A phenylalanine on one of the target's helices marks an end of the site we are looking at. From there the surface runs across the strands of a sheet to another helix bearing aromatic side chains. The target is an aspartate kinase from Eubacteriaceae, possibly just one domain of it.

Here is the target: MRMRKEDSLIKAITIDEDIAKISVMEVPDKPGIAFNLFSSIANEGIKIESITQNVNRSQVNDITFTVPTDEFEKAFKITSDFAIEVGATKVLYDKGVAKLSVIGSGMVASTQVASRVFKALYEKGVNIQMISTSEVKISCVIEKDKAKEALKQIYKEFEVE

And here is the starting minibinder, 63 residues long: GEEEAIAILDARLKAAENEFEKKMTEAKERGGSAMEKFEIELEYENQQRKALFDFYDALKALQ

This is the structural model for those sequences.
Amino acid sequence: MRMRKEDSLIKAITIDEDIAKISVMEVPDKPGIAFNLFSSIANEGIKIESITQNVNRSQVNDITFTVPTDEFEKAFKITSDFAIEVGATKVLYDKGVAKLSVIGSGMVASTQVASRVFKALYEKGVNIQMISTSEVKISCVIEKDKAKEALKQIYKEFEVE
Amino acid sequence: GEEEAIAILDARLKAAENEFEKKMTEAKERGGSAMEKFEIELEYENQQRKALFDFYDALKALQ
């Protein structure tokens, strides 16, 4: 659905339900480790979206990313081999996710837009698993079963039905 | 309140962008490798993500 009047801040809101999340747990914190993983995946022609690397106080890195569902088996195999090679603890996956994206008219960095999106998600009890931003959009990886309700609440927050 | 949380997010996103631009410019000037540029981009994305999650947590605390 297309946004209207206050819509000069927002061009579109989209849901991608054909993604899978892969997480590599407790990867050694060494330069180049994440690059090597993603280069291996990219060399197979797999498009990676939404990357997160969490560095805790313990200097243990968890790497989480999403791939298209139809590329999952190949990406998971590459990632599992990588995890063994570098001594990561385990590889987890979740195919029950969707990516909700809000595309801004001029800037994704409109924090007022982000505030409204987060408020809508919080009010519906939608847990945000990943957040990413680019020049033009803010993306949230959320539970697939809540994607339609989240979308509806965001439309209401921006006064679009 | 919410206005303060928005101001903090704006400042953190701007600081992350400035650091990214500086590091990427320096990397290009010294002929940095694809790996080096990737790590700079990943650090930038991690900073943005942390700022956004902290903002989300701050909004929840205002409820």

The binder's second helix lies along the site, while its first touches target T111 and S115. Each variant is built on the best design so far, the incumbent, and compared with it. All the structures are models, and every effect on binding is a computed estimate that no experiment has checked.

We begin with E2Q, M35Q, F53I and L59R. Binder E2 hydrogen-bonds to target S115, while M35 rests on target G32 and F35, F53 on target I128, M130 and I131, and L59 on target F118. The variant scores far below the starting design. No reliable pose emerges, so we cannot single out a mutation, though putting polar groups in place of hydrophobic ones may be costly.

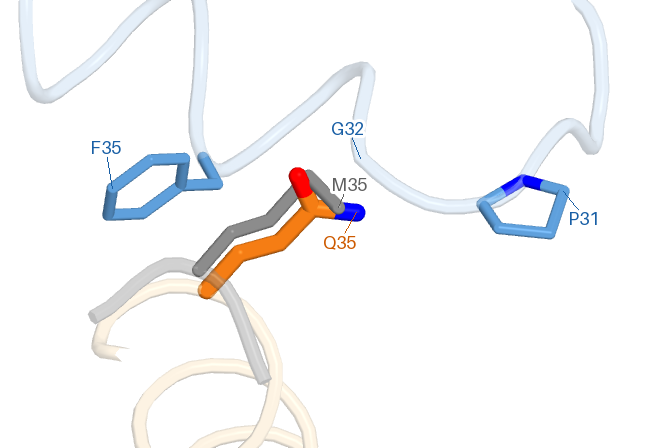
M35Q beside target P31, G32 and F35, with the old side chain gray, the new one orange and the target blue. Throughout, dashed lines are the polar contacts of just the one model drawn; the text follows the consensus of the predictions, so the two can differ.

Now take R49S and F53M. Binder R49 lies against target T52 and hydrogen-bonds to N54 and the Q53 backbone, while F53 covers the hydrophobic patch around target I128. This pair is predicted to bind more tightly and becomes the incumbent. S49 bonds to the backbone of target I131, and M53 keeps I128 and I131, though binder A34 slips from target F35. A short hydroxyl and a flexible methionine may fit the strand more closely, but the credit is shared.

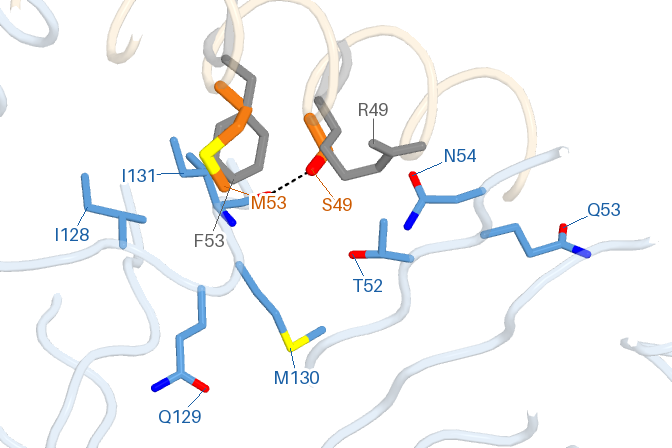
F53M and R49S with target T52, Q53, N54 and I128 through I131.

Next come G32A, in a binder loop with no lasting target contact, and N46S, where the asparagine bonds to both the backbone and side chain of target Q53. The mutations are predicted to be harmless but no improvement, so the incumbent stays. Serine keeps the backbone bond and the packing, suggesting that the side-chain bond is dispensable.

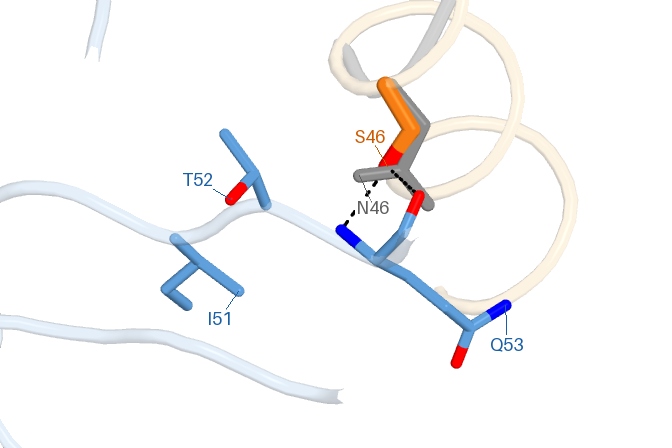
N46S next to target I51, T52 and Q53.

Consider Y56F with K60Q. Binder Y56 nestles among target F118, Y122 and I128 and bonds to the V126 backbone, and K60 leans on Y122. We expect a much weaker binder, and the model finds no dependable pose. Phenylalanine lacks the hydroxyl that makes the backbone bond, a plausible cause, although K60Q may contribute.

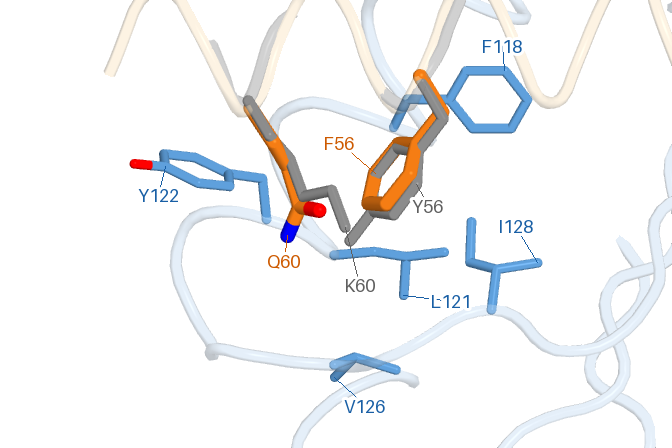
Y56F and K60Q laid onto the earlier design's pose, near target F118, L121, Y122, V126 and I128.

Another variant combines D10E, S49R, L52F and M53F. Binder D10 bonds to target T111, S49 bonds to the I131 backbone, L52 touches F118, I131 and T133, and M53 touches I128 and I131. It scores below the incumbent. E10 keeps its bond, F52 adds target A114, and R49 and F53 recover their original contacts. Giving up the serine's bond may outweigh the extra packing.

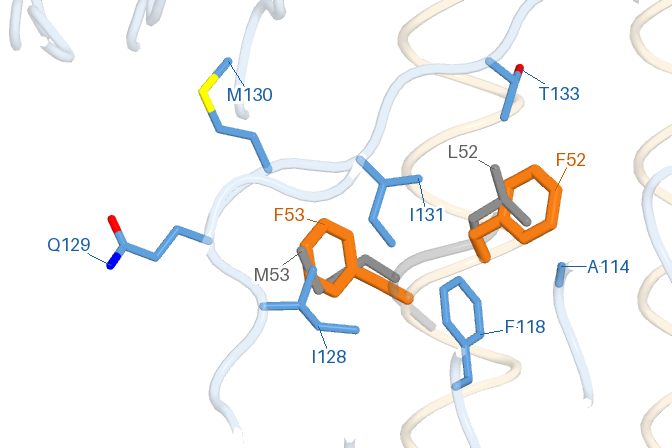
L52F and M53F against target A114, F118, I128 through I131, and T133.

What about M35N, E45Y, N46Q and M53T? Binder M35 lies on target G32 and F35, E45 grazes I51, N46 holds Q53, and M53 sits on I128 and I131. The set is predicted to destabilize the complex severely, leaving no credible pose. Shorter, polar residues at 35 and 53 could be to blame, as could the added bulk at 45 and 46.

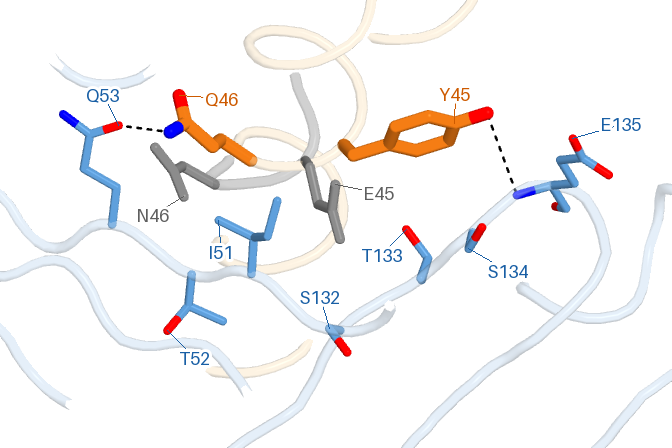
N46Q and E45Y near target I51 through Q53 and S132 through E135.

We turn to L9S and F38V. Binder L9 touches target T111, and the binder's F38 fits against the target's A34, F35 and F38. Predicted binding is far weaker. S9 still reaches T111, but V38 retains only target F35. Contacts rearrange elsewhere too, with binder Y56 losing Y122 and its V126 bond while gaining a bond to N127. Valine is probably too small to replace the ring, though the serine may also matter.

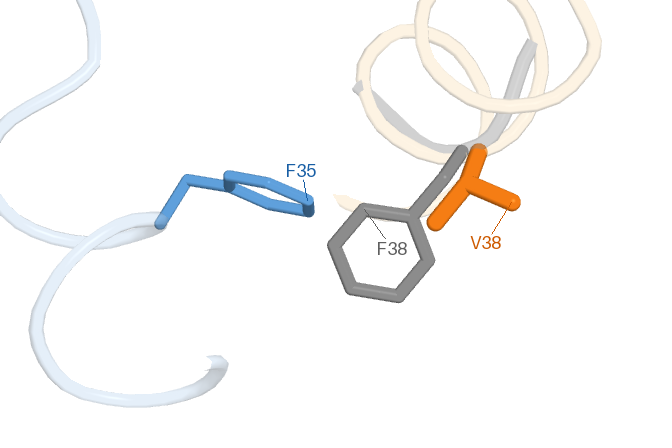
F38V beside target F35, with the old binder laid onto the new pose.

L9V changes that same neighbor of target T111, alongside A34E, where the binder's alanine only brushes target F35. The result is expected to be a stronger binder, and it takes over as incumbent. V9 keeps T111, E34 now packs against F35, and binder L59 picks up target S115. Glutamate's longer chain may supply surface that alanine cannot, but neither mutation is tested alone.

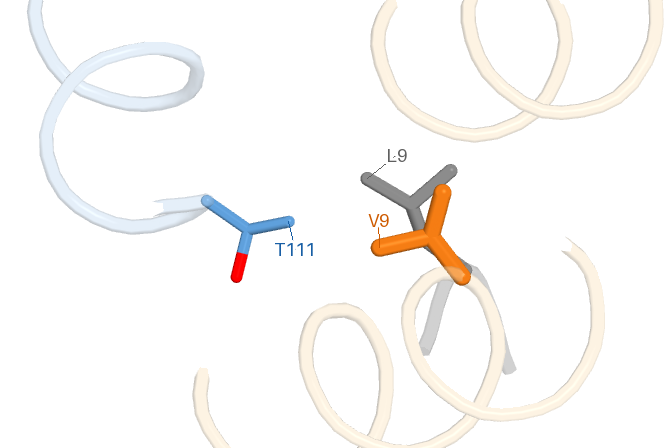
L9V beside target T111.

Now we have E39Y, E45A, L52Y and F55Y. Binder E39 bonds to the target G32 backbone, E45 skims I51, L52 touches I131 and T133, and F55 rests on S115 and F118. This variant scores far below the incumbent. Yet Y39 bonds along the target backbone from G32 to F35, Y52 adds A114 and F118, and Y55 bonds to S115. A45 touches nothing steadily, and binder L59 loses S115 and F118. Perhaps the bulky rings keep the helix from seating properly, since the added contacts bring no predicted benefit.

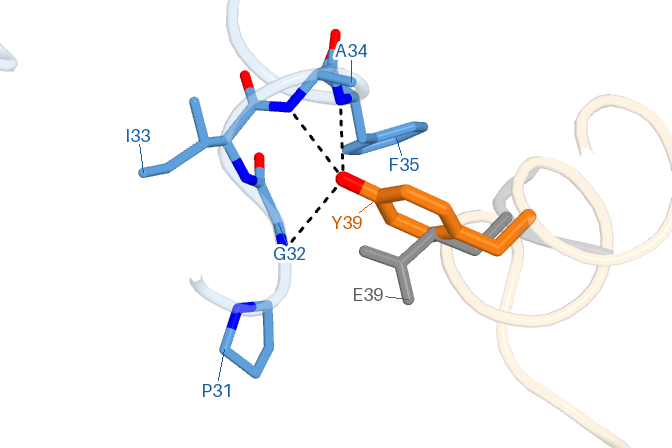
E39Y along target P31, G32, I33, A34 and F35.

In M35A with N46T, the binder's methionine starts on target G32 and F35, and its asparagine on Q53. Predicted binding is essentially unchanged, and we keep the incumbent. A35 touches only F35, while T46 preserves the Q53 backbone bond and packing. Small residues appear sufficient at both positions.

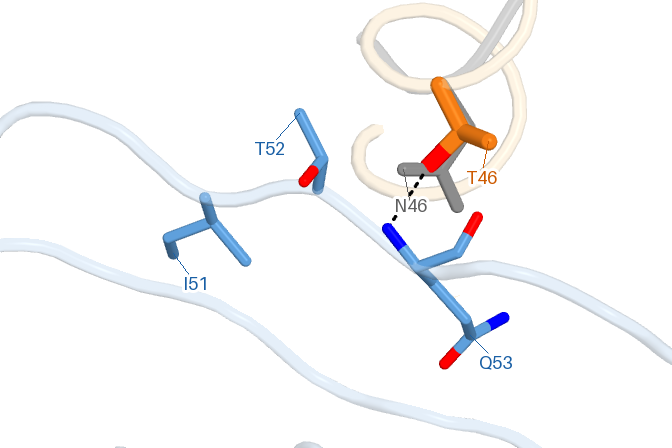
N46T with target I51, T52 and Q53.

M35Y puts a ring at that contact with target G32 and F35, and S49R replaces the serine bonded to the I131 backbone. Together they are predicted to be very harmful. Y35 keeps the methionine's partners, and R49 trades I131 for target T52 and N54. Binder E39 loses its G32 bond and M53 loses I128, so either large side chain may be nudging its neighbors away.

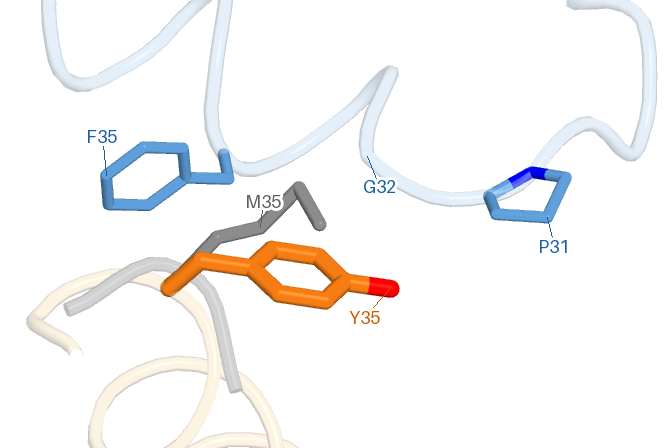
M35Y facing target P31, G32 and F35.

Next, E2V replaces the binder glutamate bonded to target S115, and M35A again trims the contact with G32 and F35. The variant is predicted to bind much more weakly. The pose shifts, V2 has no stable partner, and A35 keeps F35. Since M35A was tolerated alongside N46T, suspicion falls on the loss of the glutamate, which may help position the first helix.

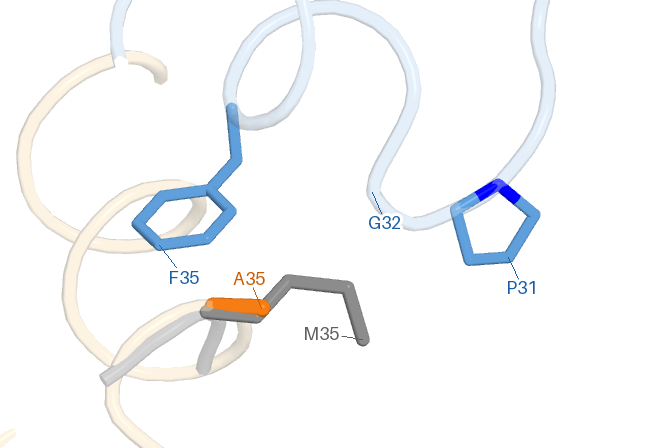
M35A near target P31, G32 and F35.

Take V9L, S49Q, L52F and M53F. Binder V9 touches target T111, S49 bonds to the I131 backbone, L52 contacts I131 and T133, and M53 spans I128, M130 and I131. A weaker binder is expected. L9 keeps T111, Q49 keeps the I131 bond and adds one to T52, F52 gains F118, and F53 gains Q129. The contacts do not explain the drop, though this is again a variant with rings at both 52 and 53.

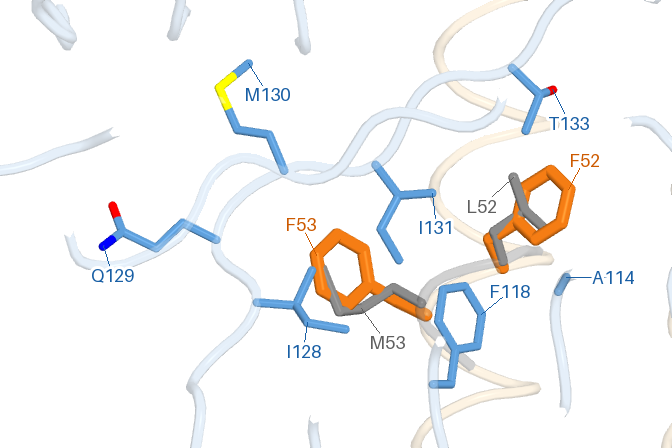
M53F and L52F with target A114, F118, I128 through I131, and T133.

V9L, at the T111 contact, is also tried with L42K, whose leucine sits on target I51. The pair scores below the incumbent. L9 still touches T111, K42 leaves I51 to bond with and lie against Q53, and binder L59 gains Y122. A charged group may be a poor exchange for hydrophobic packing here, but reverting position 9 could also account for it.

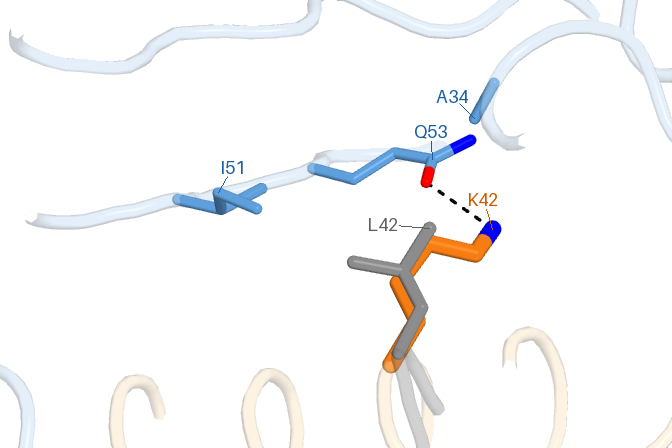
L42K among target A34, I51 and Q53.

With M35E and N46E, acids replace the binder methionine on target G32 and F35 and the asparagine bonded to the Q53 backbone. These are predicted to destabilize the complex strongly. Both glutamates keep their packing, but E46 loses the bond. A carboxylate cannot donate a hydrogen bond as asparagine, serine and threonine can, and partly burying either charge probably adds a penalty.

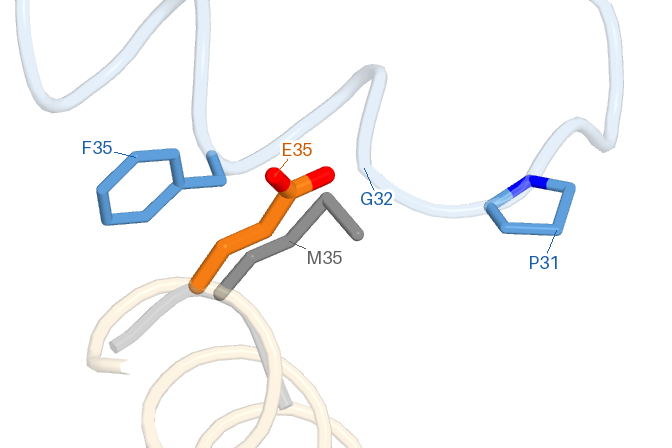
M35E next to target P31, G32 and F35.

Consider M35A, E39D, N46S and D57N. Binder M35 touches target G32 and F35, E39 bonds to the G32 backbone, N46 bonds to the Q53 backbone, and D57 has no regular partner. This combination is predicted to be helpful, and all its mutations pass into the new incumbent. A35 keeps F35, D39 and S46 keep their backbone bonds, N57 stays clear, and binder M53 gains target Q129. Shorter side chains may let the helix settle closer. M35A and N46S each appeared in variants with no gain, which points tentatively to E39D, D57N or the combination.

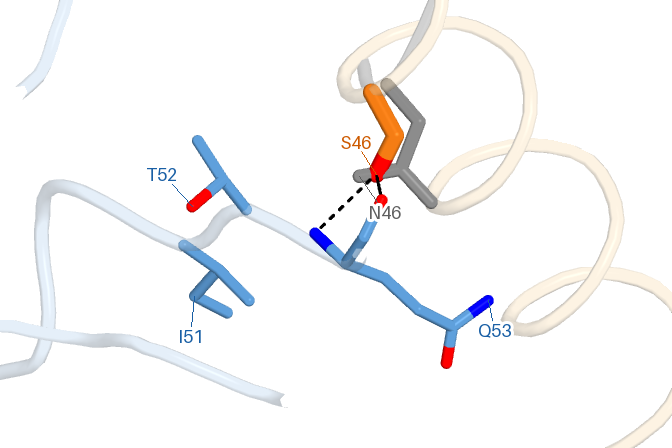
N46S alongside target I51, T52 and Q53.

Then we have L13D, where the binder leucine scarcely reaches target T111, and L52Q, where the leucine touches F118, I131 and T133. The variant scores about level with the incumbent, which remains. D13 makes no persistent contact, and Q52 keeps I131 and T133 but loses F118. Position 52 seems able to accept a polar residue of roughly leucine's size.

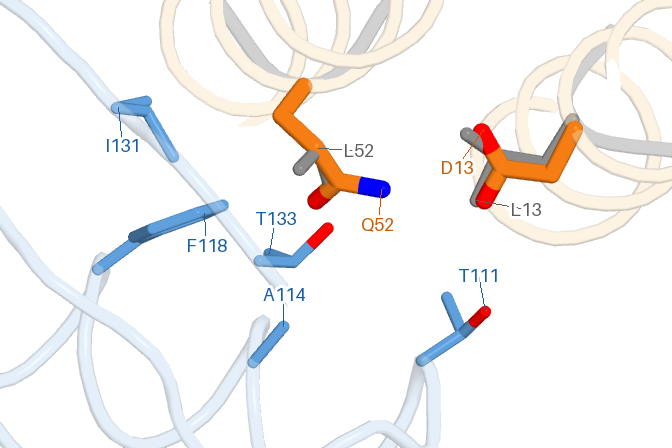
L52Q and L13D near target T111, A114, F118, I131 and T133.

Now look at A35V, F38V, M53S and Y56L. Binder A35 touches target F35, and F38 the target's A34, F35 and F38. M53 spans target I128 through I131, while Y56 touches F118, Y122 and I128 and bonds to the V126 backbone. Far weaker binding is predicted. V35 and V38 reach only F35, S53 just grazes I131, and L56 keeps its packing without the bond. Several anchors erode together, and any of them could matter.

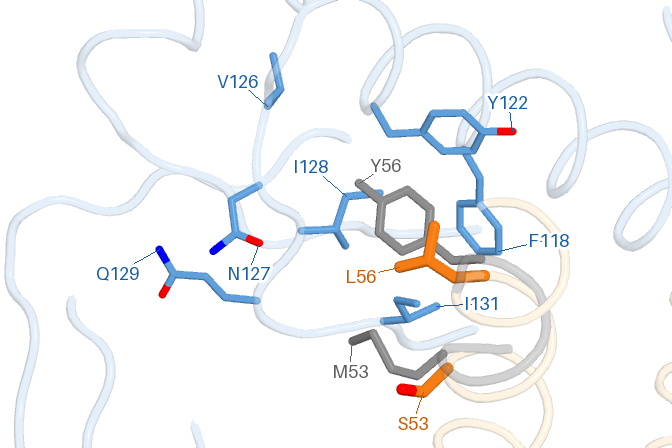
Y56L and M53S with target F118, Y122, V126 through Q129, and I131.

F38Y and M53V alter the binder ring on target A34, F35 and F38 and the methionine across I128 through I131. The pair is predicted to bind more weakly. Y38 loses A34, V53 retains only I131, and binder L52 loses T133. Binder Y56 gains contacts with L121 and the Y122 backbone, and K60 bonds to N127, evidently without compensating. Valine likely lacks the reach, and the added hydroxyl may sit badly in a hydrophobic spot.

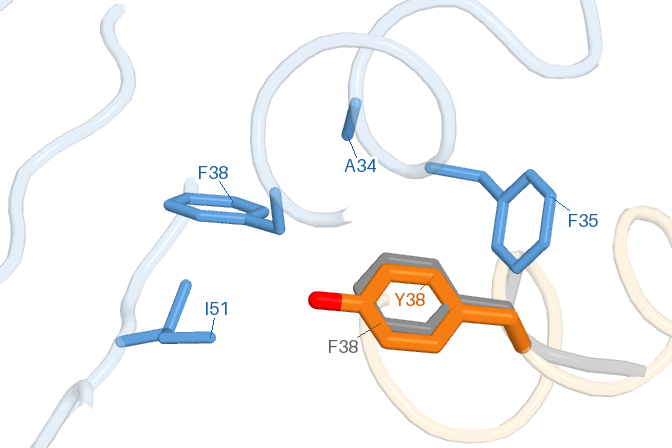
F38Y against target A34, F35, F38 and I51.

Our best design therefore carries L9V, A34E, M35A, E39D, N46S, R49S, F53M and D57N. It is predicted to bind far more tightly than the start, with a confidently modeled interface.

Its sequence is: GEEEAIAIVDARLKAAENEFEKKMTEAKERGGSEAEKFDIELEYESQQSKALMDFYNALKALQ

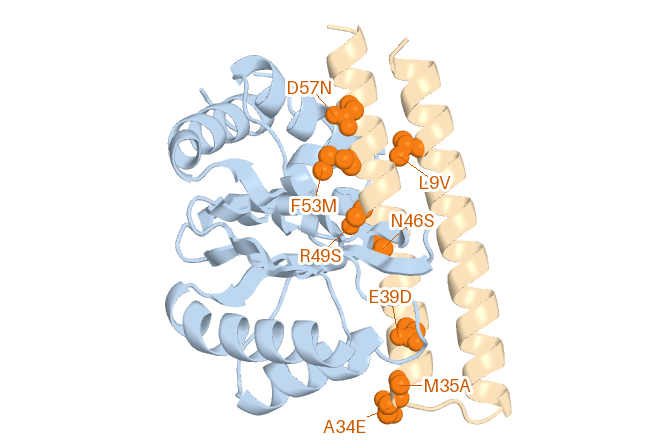
The final complex, with the target pale blue, the binder pale orange and side chains that differ from the start as orange spheres.

So what does this target want? Remembering that mutations always came in groups, the predictions favor three main anchors on the binder: phenylalanine at 38 against target A34, F35 and F38, a long, flexible methionine at 53 across I128 through I131, and tyrosine at 56, packed by F118 and Y122 and bonded to the V126 backbone.

Between these, they favor short polar side chains that meet the target's backbone: aspartate at 39 for G32, serine at 46 for Q53 and serine at 49 for I131. Binder E34 and A35 cover target F35, V9 and D10 meet T111, and E2 forms a salt bridge with K119 in the final model. Hydrophobic L42, L52, F55 and L59 complete the binding face, with glutamine tolerated at 52.

The predictions argue against shrinking the anchors, removing the acid at 2 or the hydroxyl at 56, placing charge at 35, 42 or 46, and crowding 35, 39, 49 or 52 with large side chains. In these models, a compact side chain that reaches the target's backbone tends to serve better than a large one that touches more residues.